The target is segregation and condensation protein B from Streptococcus mutans serotype c: MTPLSKIEALLFVAGEDGLSLRQLATLLDIPVTALLQQLEKMAQKYERDDNSALSLLESSKTYKLVTKKDYADLLRQYSKTPINQSLSRASLEVLSIIAYKQPITRIEVDNIRGVNSSSAISKLQAFDLIQEAGKKEVLGRPNLYVTSDYFLDYMGINSLEELPDASSIELKDEEFTLFDNKENEEQISENVKEENEN

The starting design is a 69-residue minibinder: MPRFKLLVINANGILYEFYMIRDEDDNLLFEDLKGKIYTPKRIELFYAYLEAVTPPDAPFYAKIEPVKQ

The two are predicted to dock like this:
Amino acid sequence: MTPLSKIEALLFVAGEDGLSLRQLATLLDIPVTALLQQLEKMAQKYERDDNSALSLLESSKTYKLVTKKDYADLLRQYSKTPINQSLSRASLEVLSIIAYKQPITRIEVDNIRGVNSSSAISKLQAFDLIQEAGKKEVLGRPNLYVTSDYFLDYMGINSLEELPDASSIELKDEEFTLFDNKENEEQISENVKEENEN
Amino acid sequence: MPRFKLLVINANGILYEFYMIRDEDDNLLFEDLKGKIYTPKRIELFYAYLEAVTPPDAPFYAKIEPVKQ
Repeated sequence: MTPLSKIEALLFVAGEDGLSLRQLATLLDIPVTALLQQLEKMAQKYERDDNSALSLLESSKTYKLVTKKDYADLLRQYSKTPINQSLSRASLEVLSIIAYKQPITRIEVDNIRGVNSSSAISKLQAFDLIQEAGKKEVLGRPNLYVTSDYFLDYMGINSLEELPDASSIELKDEEFTLFDNKENEEQISENVKEENEN
Repeated sequence: MPRFKLLVINANGILYEFYMIRDEDDNLLFEDLKGKIYTPKRIELFYAYLEAVTPPDAPFYAKIEPVKQ
């Protein structure tokens, strides 16, 4: 593996976030001065190669692979909607729960996750990936969340049925009441315990 | 060129199985055993859901392996 190919692999995996000089120098175990020489070679290689759509971008002390601006019209045809943000791991987790369990309250999401979801829900609403769908008719009348119409475009689907089926996992988890309303479960759980162990 | 498959596996065996295929434009896609096709973004969301709802004492993991000829 050449130094250029190592840098290319790292920047490809880092995606839109890119990597700093310090991160690259640490990962490659080379001095920053040697790294800067390799990055300049890499930029020149992409600039000279008319068959490559890629360019090296430096911004805010971060290096990333980007497409050459010559491809902007092609890429706009690919993307109908301009929001191309990667979600944080927490936001992706909350979105996934809402997508599969909707309609669902924030507290129900928190119970599945074991942590507070208020910030992630606020971000997902701001990105128009989820929306409120009325209130649950229990004490406190908490908001119910569903995925938006934009969520379908974001996922490239026409209906929620195009998502992979998770029923194999969900059947296991339904042995426990995740939402703390168990008025009928105490009698059933003592009878079912031995039969489910098969 | 041999095709690959993505497996989601726990202690009891294979939970989910997807063939890793390419479309006409060389985009990676995933095909389940019923022939239904998924993009990588859909698989990412699905896997995030599985991680969220699976108890830590019943772990699963993902594995990529070649399809036998």

The site combines a helical surface of the target, including L92, L95, Y100, F151 and M155, with a neighbouring stretch from E161 to K172. The binder lays its first helix, including residues 41 to 52, across this surface, while its strand residues Y16, K36 and Y38 meet the neighbouring stretch. Every target residue named here is numbered above 69, so lower numbers always belong to the binder.

All structures and changes in binding are computed, and none has been checked by experiment. Each variant is built on, and compared with, the best design so far, called the reference.

## Variant 1

Do Y16S and F46M favour or disfavour binding to the target?

Prediction: They strongly disfavour it. Y16, on the binder's second strand, lies against target A166, S168 and I169 and hydrogen-bonds to their backbone, whereas serine only grazes D165. In the helix, M46 keeps the contact with target P164 but exchanges A166 for Y100. Losing aromatic surface is a plausible cause, though the two replacements cannot be separated. The starting design remains the reference.

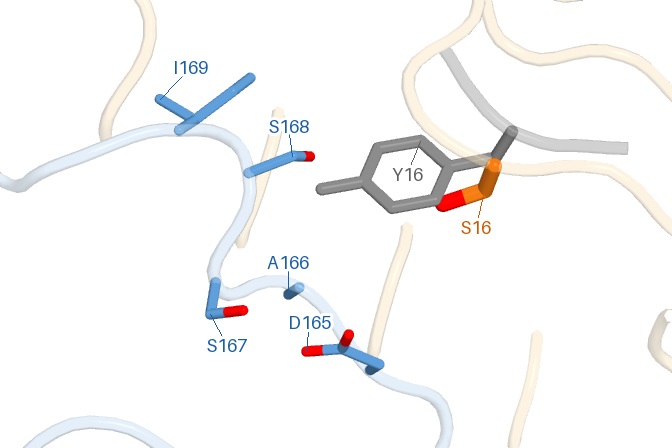
Y16S is shown with the old side chain in gray, the new one in orange and target residues D165 to I169 in blue. The close-ups each come from a single predicted structure, whose polar contacts are dashed; the discussion ignores those that don't recur across predictions.

## Variant 2

What happens to binding with Y16F and R42Q?

Prediction: It likely goes up. F16 gives up tyrosine's hydrogen bonds but keeps a ring against target I169. Q42 still rests on target M155 and I157, trading arginine's backbone hydrogen bonds and E162 salt bridge for a hydrogen bond to the E162 backbone. The original polar contacts therefore seem dispensable in this pairing. Both replacements enter the reference.

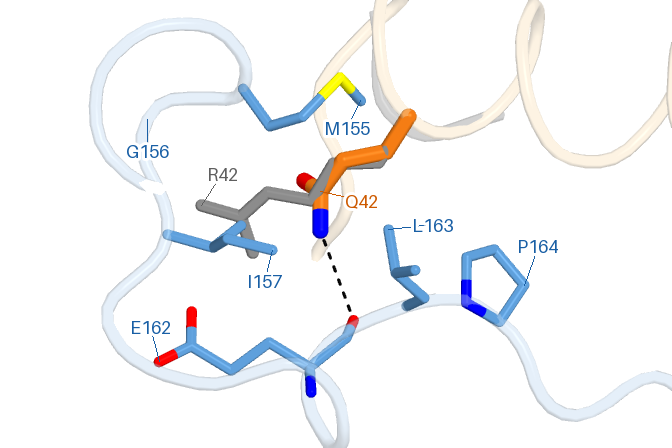
R42Q is shown among target M155, I157, E162 and P164.

## Variant 3

If P2E and A62S go into the binder, is the complex more or less stable?

Prediction: About equally stable. Neither loop position 2 nor strand position 62 holds a steady contact with the target, before or after. Binder P56 newly meets target I188 and V192, without evident benefit. The reference is unchanged.

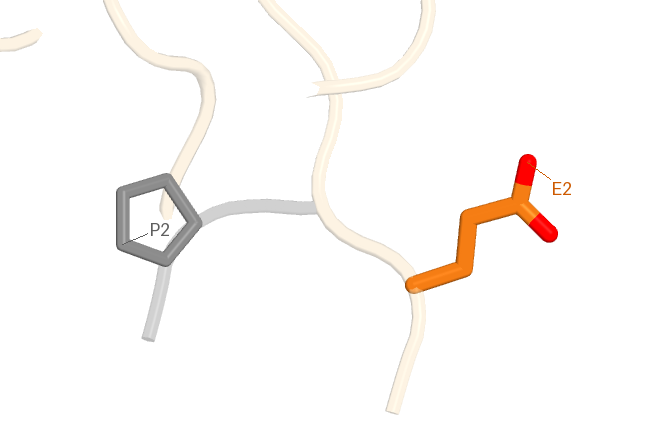
P2E is shown with the old binder overlaid on the new pose and no target residue close enough to draw.

## Variant 4

Do P2E and A58G make the binder stick better?

Prediction: No, they make binding worse. Both loop positions stay off the interface, and new backbone hydrogen bonds from binder D25 and D26 to target K80 do not explain the loss. Since P2E is tolerated in variant 3, glycine may be loosening its loop, but A58G is not tested alone. Neither replacement is kept.

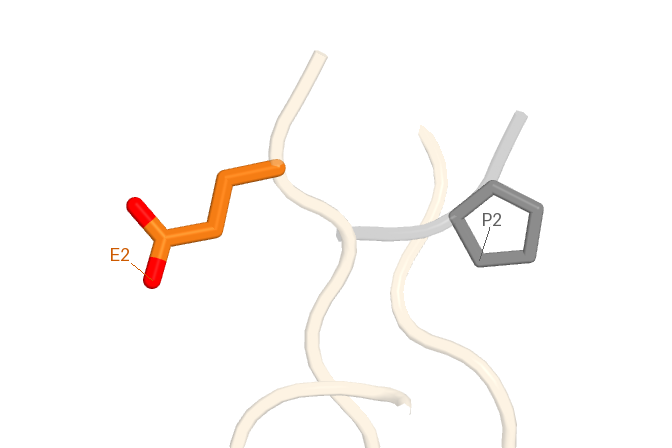
P2E appears in an overlay of the old binder on the new pose, with no target residue nearby.

## Variant 5

Does the variant with T39S and A48V enhance binding?

Prediction: Yes, slightly. Loop residue 39 only brushes target M155, whether it is threonine or serine. In the helix, V48 keeps alanine's contact with target L92 and also reaches E93. That added surface may help, although either replacement could account for the small gain. Both are carried forward.

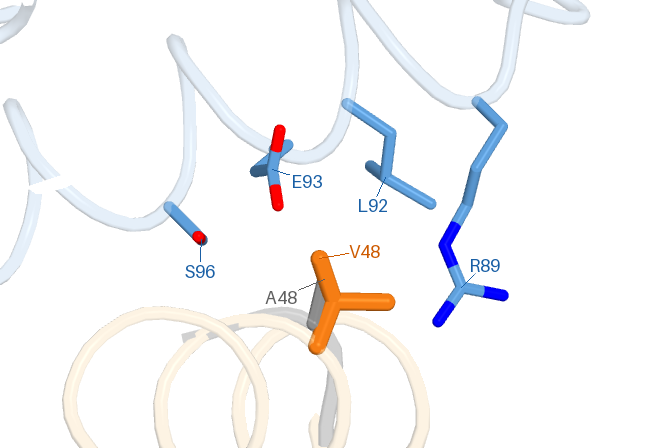
A48V is shown facing target R89, L92, E93 and S96.

## Variant 6

Is binding favoured or disfavoured by S39F and E51N?

Prediction: Neither. F39 settles against target G156, while N51 in the helix loses the salt bridge that glutamate makes with target R89. Target I169 also exchanges binder F16 for other nonpolar partners. Gains and losses may cancel, and the reference stays.

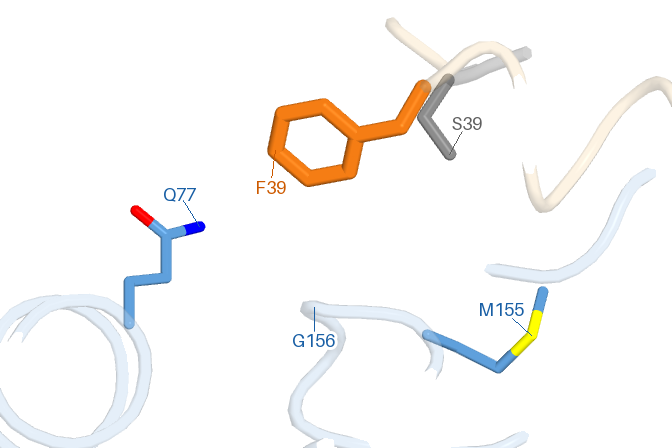
S39F is shown near target Q77, M155 and G156.

## Variant 7

What happens to binding with L6K, D25N and V48A?

Prediction: It likely goes up. Strand position 6 and loop position 25 have no lasting target contact in either form, and the restored A48 touches only target L92. Elsewhere, binder I14 gains contact with target I169, and binder F46 with target D165. The benefit may be indirect, since contacts at the replaced positions do not explain it. This variant becomes the reference, retaining S39 and returning position 48 to alanine.

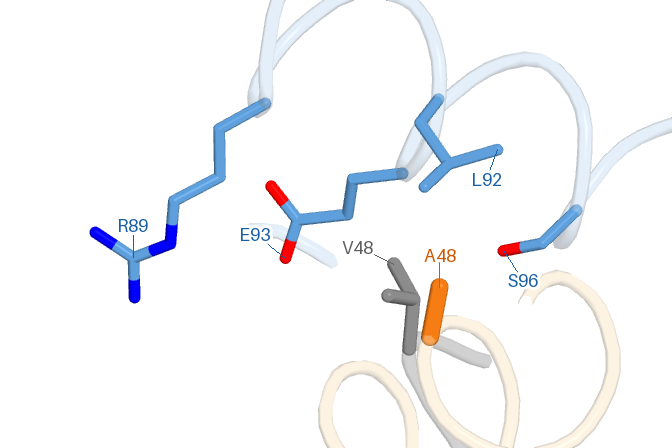
V48A is shown opposite target R89, L92, E93 and S96.

## Variant 8

With N12D, Y38W and A48Y, is the complex more or less stable?

Prediction: Less stable. Loop residue D12 adds a salt bridge to target K172, W38 covers L163 and P164 as tyrosine does, and Y48 reaches R89 as well as L92. However, binder F16 leaves target I169, and binder K36 loses its hold on E161 and E162. The larger rings may disturb the surrounding fit. The reference stands.

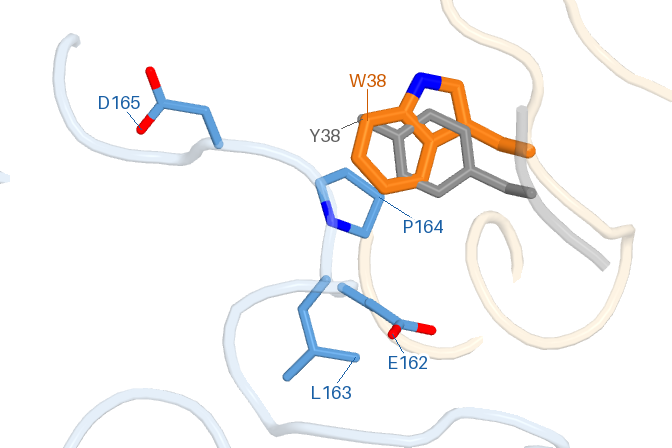
Y38W is shown beside target residues E162 to D165.

## Variant 9

Does the binder stick better with Q42D and A62S?

Prediction: No, binding stays roughly where it was. The shorter D42 touches target P164 in place of M155, I157 and E162, while position 62 remains off the interface. Other contacts, including a new hydrogen bond from binder K41 to target Q85, may compensate. Glutamine's particular contacts appear inessential, but neither replacement is adopted.

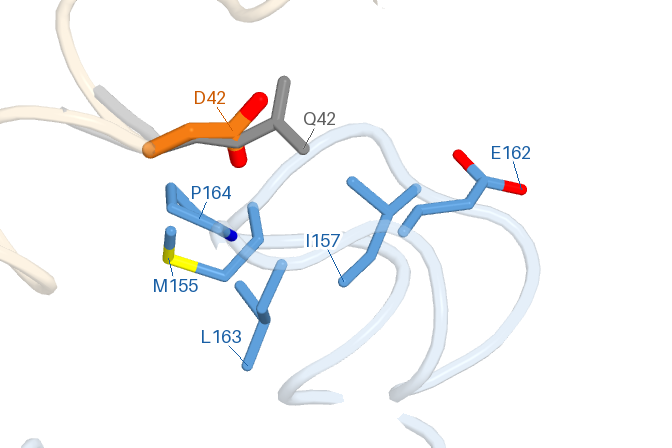
Q42D is shown with target M155, I157, E162 and P164.

## Variant 10

Do F18M, Y38K and Q42M enhance binding?

Prediction: No, binding is about unaltered. Strand residue 18 loses its faint contact with target P164. K38 lets go of target L163 but keeps P164 and hydrogen-bonds to the E162 backbone. M42 loses glutamine's hydrogen bond and spreads over target M155, I157, L163 and P164, perhaps covering nonpolar surface that tyrosine vacates. The reference is retained.

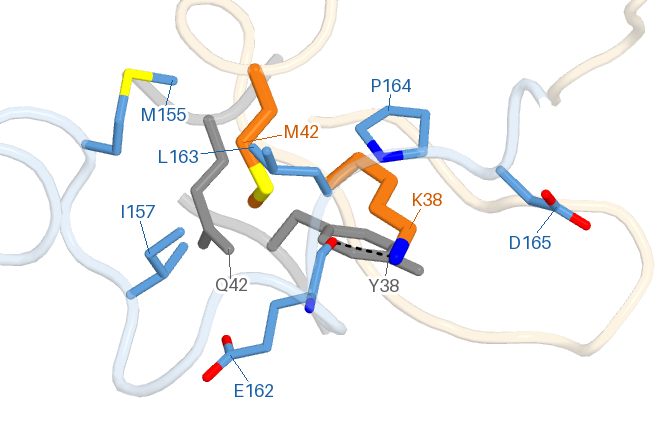
Q42M and Y38K are shown against target M155, I157 and E162 to D165.

## Variant 11

Do N12D, Q42R and A52Q favour or disfavour binding?

Prediction: They disfavour it by a large margin. D12 and R42 form salt bridges with target K172 and E162, respectively, and Q52 adds a hydrogen bond to E93 while keeping alanine's contacts with E93 and I97. Yet D12 also sits near the negative target D173, other like charges approach each other, and binder F16 loses I169. Repulsion, or crowding at helix position 52, may outweigh the new bonds. None of these replacements is kept.

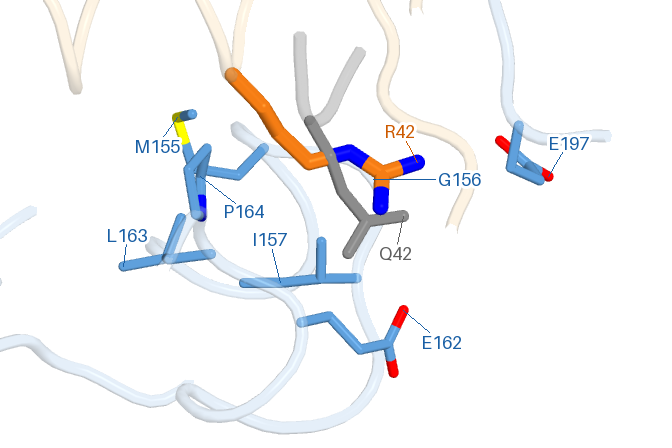
Q42R is shown among target M155, G156, I157 and E162.

## Variant 12

What happens to binding with S39K, A48L and Y49D?

Prediction: It likely falls sharply. In the reference, helix residue Y49 lies against target S96, I97, Y100, K101 and A166. Aspartate keeps the backbone hydrogen bond to S96 and gains a salt bridge with K101, but its packing shrinks to Y100. K39 bonds to the target G156 backbone and L48 reaches R89, while the binder shifts and its I14 and F16 leave I169. Loss of the broad ring is a likely contributor. The reference holds.

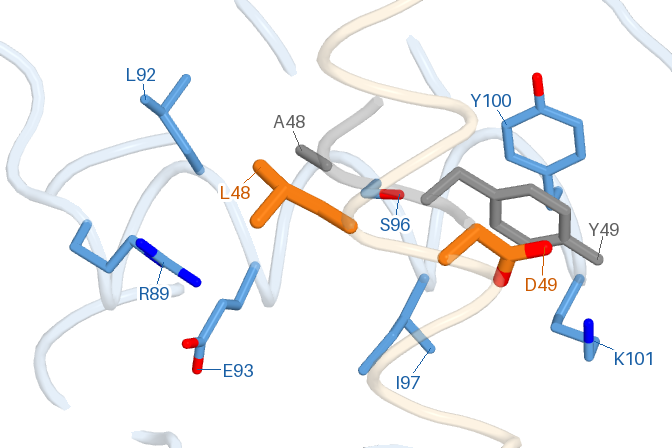
Y49D and A48L are shown along target R89, L92, S96, I97, Y100 and K101.

## Variant 13

If Y38A and L45W go into the binder, is the complex more or less stable?

Prediction: Far less stable. In the reference, helix residue L45 nestles among target L95, S96, F151, M155 and L163, and Y38 covers L163 and P164. The variant cannot be placed reliably on the target, so its contacts are unknown. Tryptophan may overfill the mostly nonpolar pocket while alanine removes packing beside it. Both replacements are dropped.

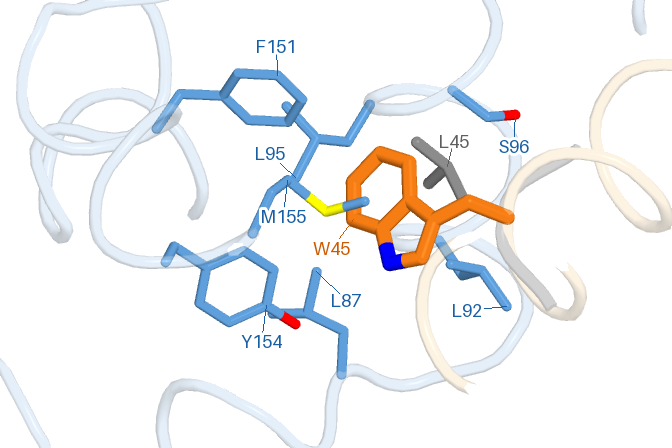
L45W is shown near target L95, S96, F151 and M155, with the old binder overlaid on the new pose.

## Variant 14

Do V8I and E44L make the binder stick better?

Prediction: No, binding stays much the same. Strand position 8 does not engage the target with either side chain. E44 in the helix leans on target L92, but leucine only skims it, so the more hydrophobic residue apparently buries little extra surface. The reference does not change.

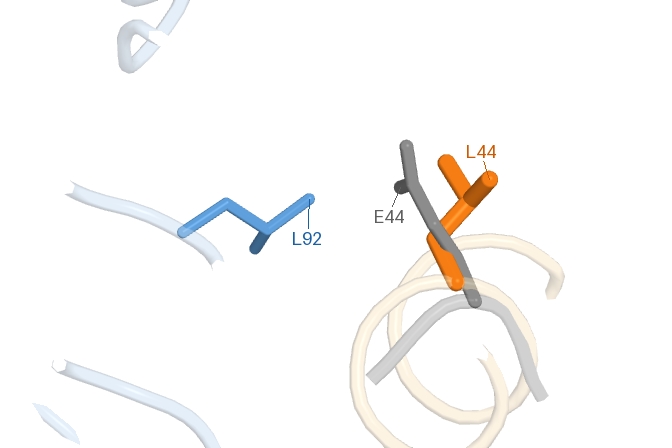
E44L is shown next to target L92.

## Variant 15

Does the variant with N12D and F16Y enhance binding?

Prediction: No, it reduces binding. Here D12 loses the backbone hydrogen bond that N12 makes with target K172. Y16 meets target A166 and bonds to its backbone, but both it and binder I14 come away from I169. Trading nonpolar packing for a hydrogen bond may be costly, though N12D could equally be responsible. Neither is carried forward.

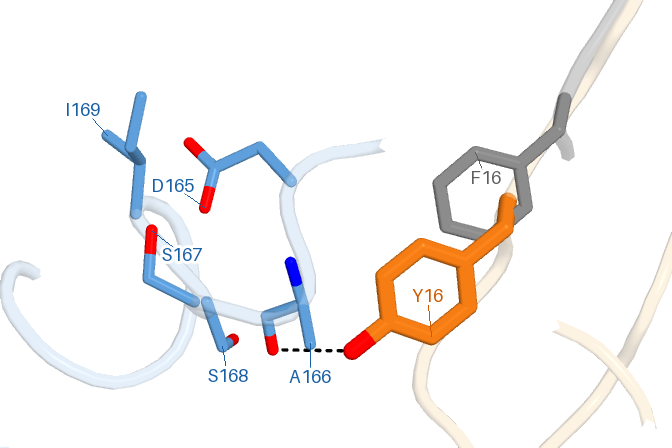
F16Y is shown beside target residues D165 to I169.

## Variant 16

Is binding favoured or disfavoured by Y38S and L45W?

Prediction: It is strongly disfavoured. As in variant 13, no dependable arrangement of the complex emerges. Variant 10 suggests that Y38 can be replaced, which casts suspicion on tryptophan in the pocket that L45 fills. Still, both L45W variants also shrink residue 38, so the cause is not isolated. The reference remains.

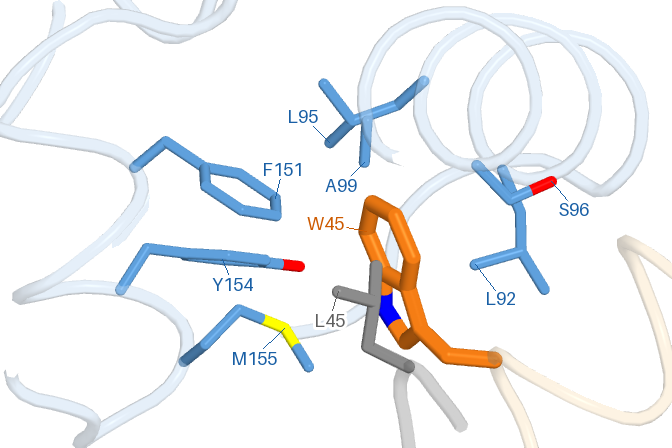
L45W is shown among target L95, S96, A99, F151 and M155.

## Variant 17

What happens to binding with F16Y and Y49H?

Prediction: It likely drops a long way. H49 retains target S96, Y100 and K101 but no longer reaches I97 or A166. Y16 bonds to the A166 backbone and keeps I169, although binder I14 loses that contact. Together with variant 12, this suggests that smaller, more polar residues fill position 49 poorly, though F16Y may share the cost. Neither replacement is kept.

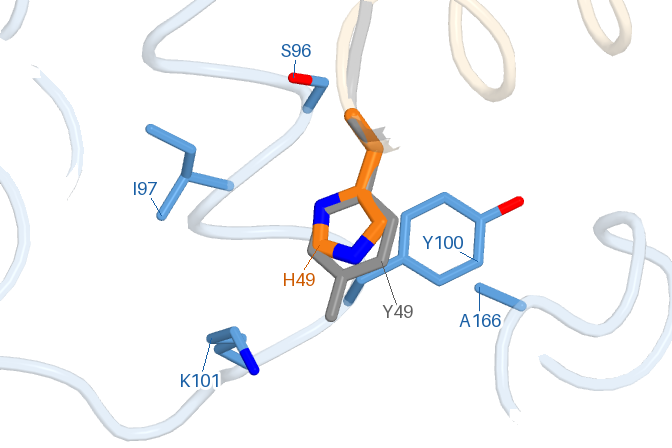
Y49H is shown with target S96, I97, Y100, K101 and A166, with the old binder overlaid on the new pose.

## The resulting design

The best design overall is variant 7: MPRFKKLVINANGILFEFYMIRDENDNLLFEDLKGKIYSPKQIELFYAYLEAVTPPDAPFYAKIEPVKQ

It carries L6K, Y16F, D25N, T39S and R42Q. It is predicted to bind far better than the starting design, and its interface is modelled with confidence.

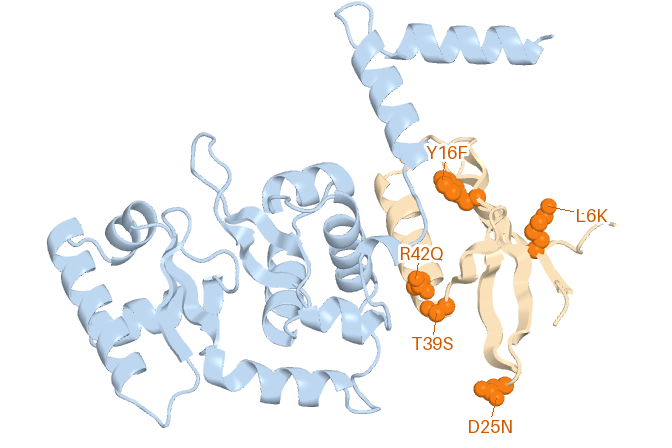
The whole final complex is shown with the target in pale blue, the binder in pale orange and side chains that differ from the start as orange spheres.

## What this target wants

The predictions favour a binder helix with leucine at 45, in the pocket lined by target L95, F151, M155 and L163, and tyrosine at 49, spanning S96, I97, Y100, K101 and A166. Beside them, aromatic F46 and Y38 cover the target loop around P164, while nonpolar I14 and F16 meet target I169. Because replacements always come in groups, these preferences are inferences.

At the edges, the favoured design keeps asparagine at 12 and alanine at 48 and 52, with K36 and K41 hydrogen-bonding to the target backbone. Position 42 holds glutamine but tolerates aspartate or methionine in the combinations tried, and positions 39 and 44 also allow some variety.

The predictions argue against tryptophan at 45 paired with a small residue at 38, smaller polar residues at 49, and removing the rings at 16 and 46 together. Every variant with aspartate at 12 is also predicted to bind worse. Added salt bridges and hydrogen bonds do not reliably improve predicted binding, so preserving the close nonpolar fit comes first.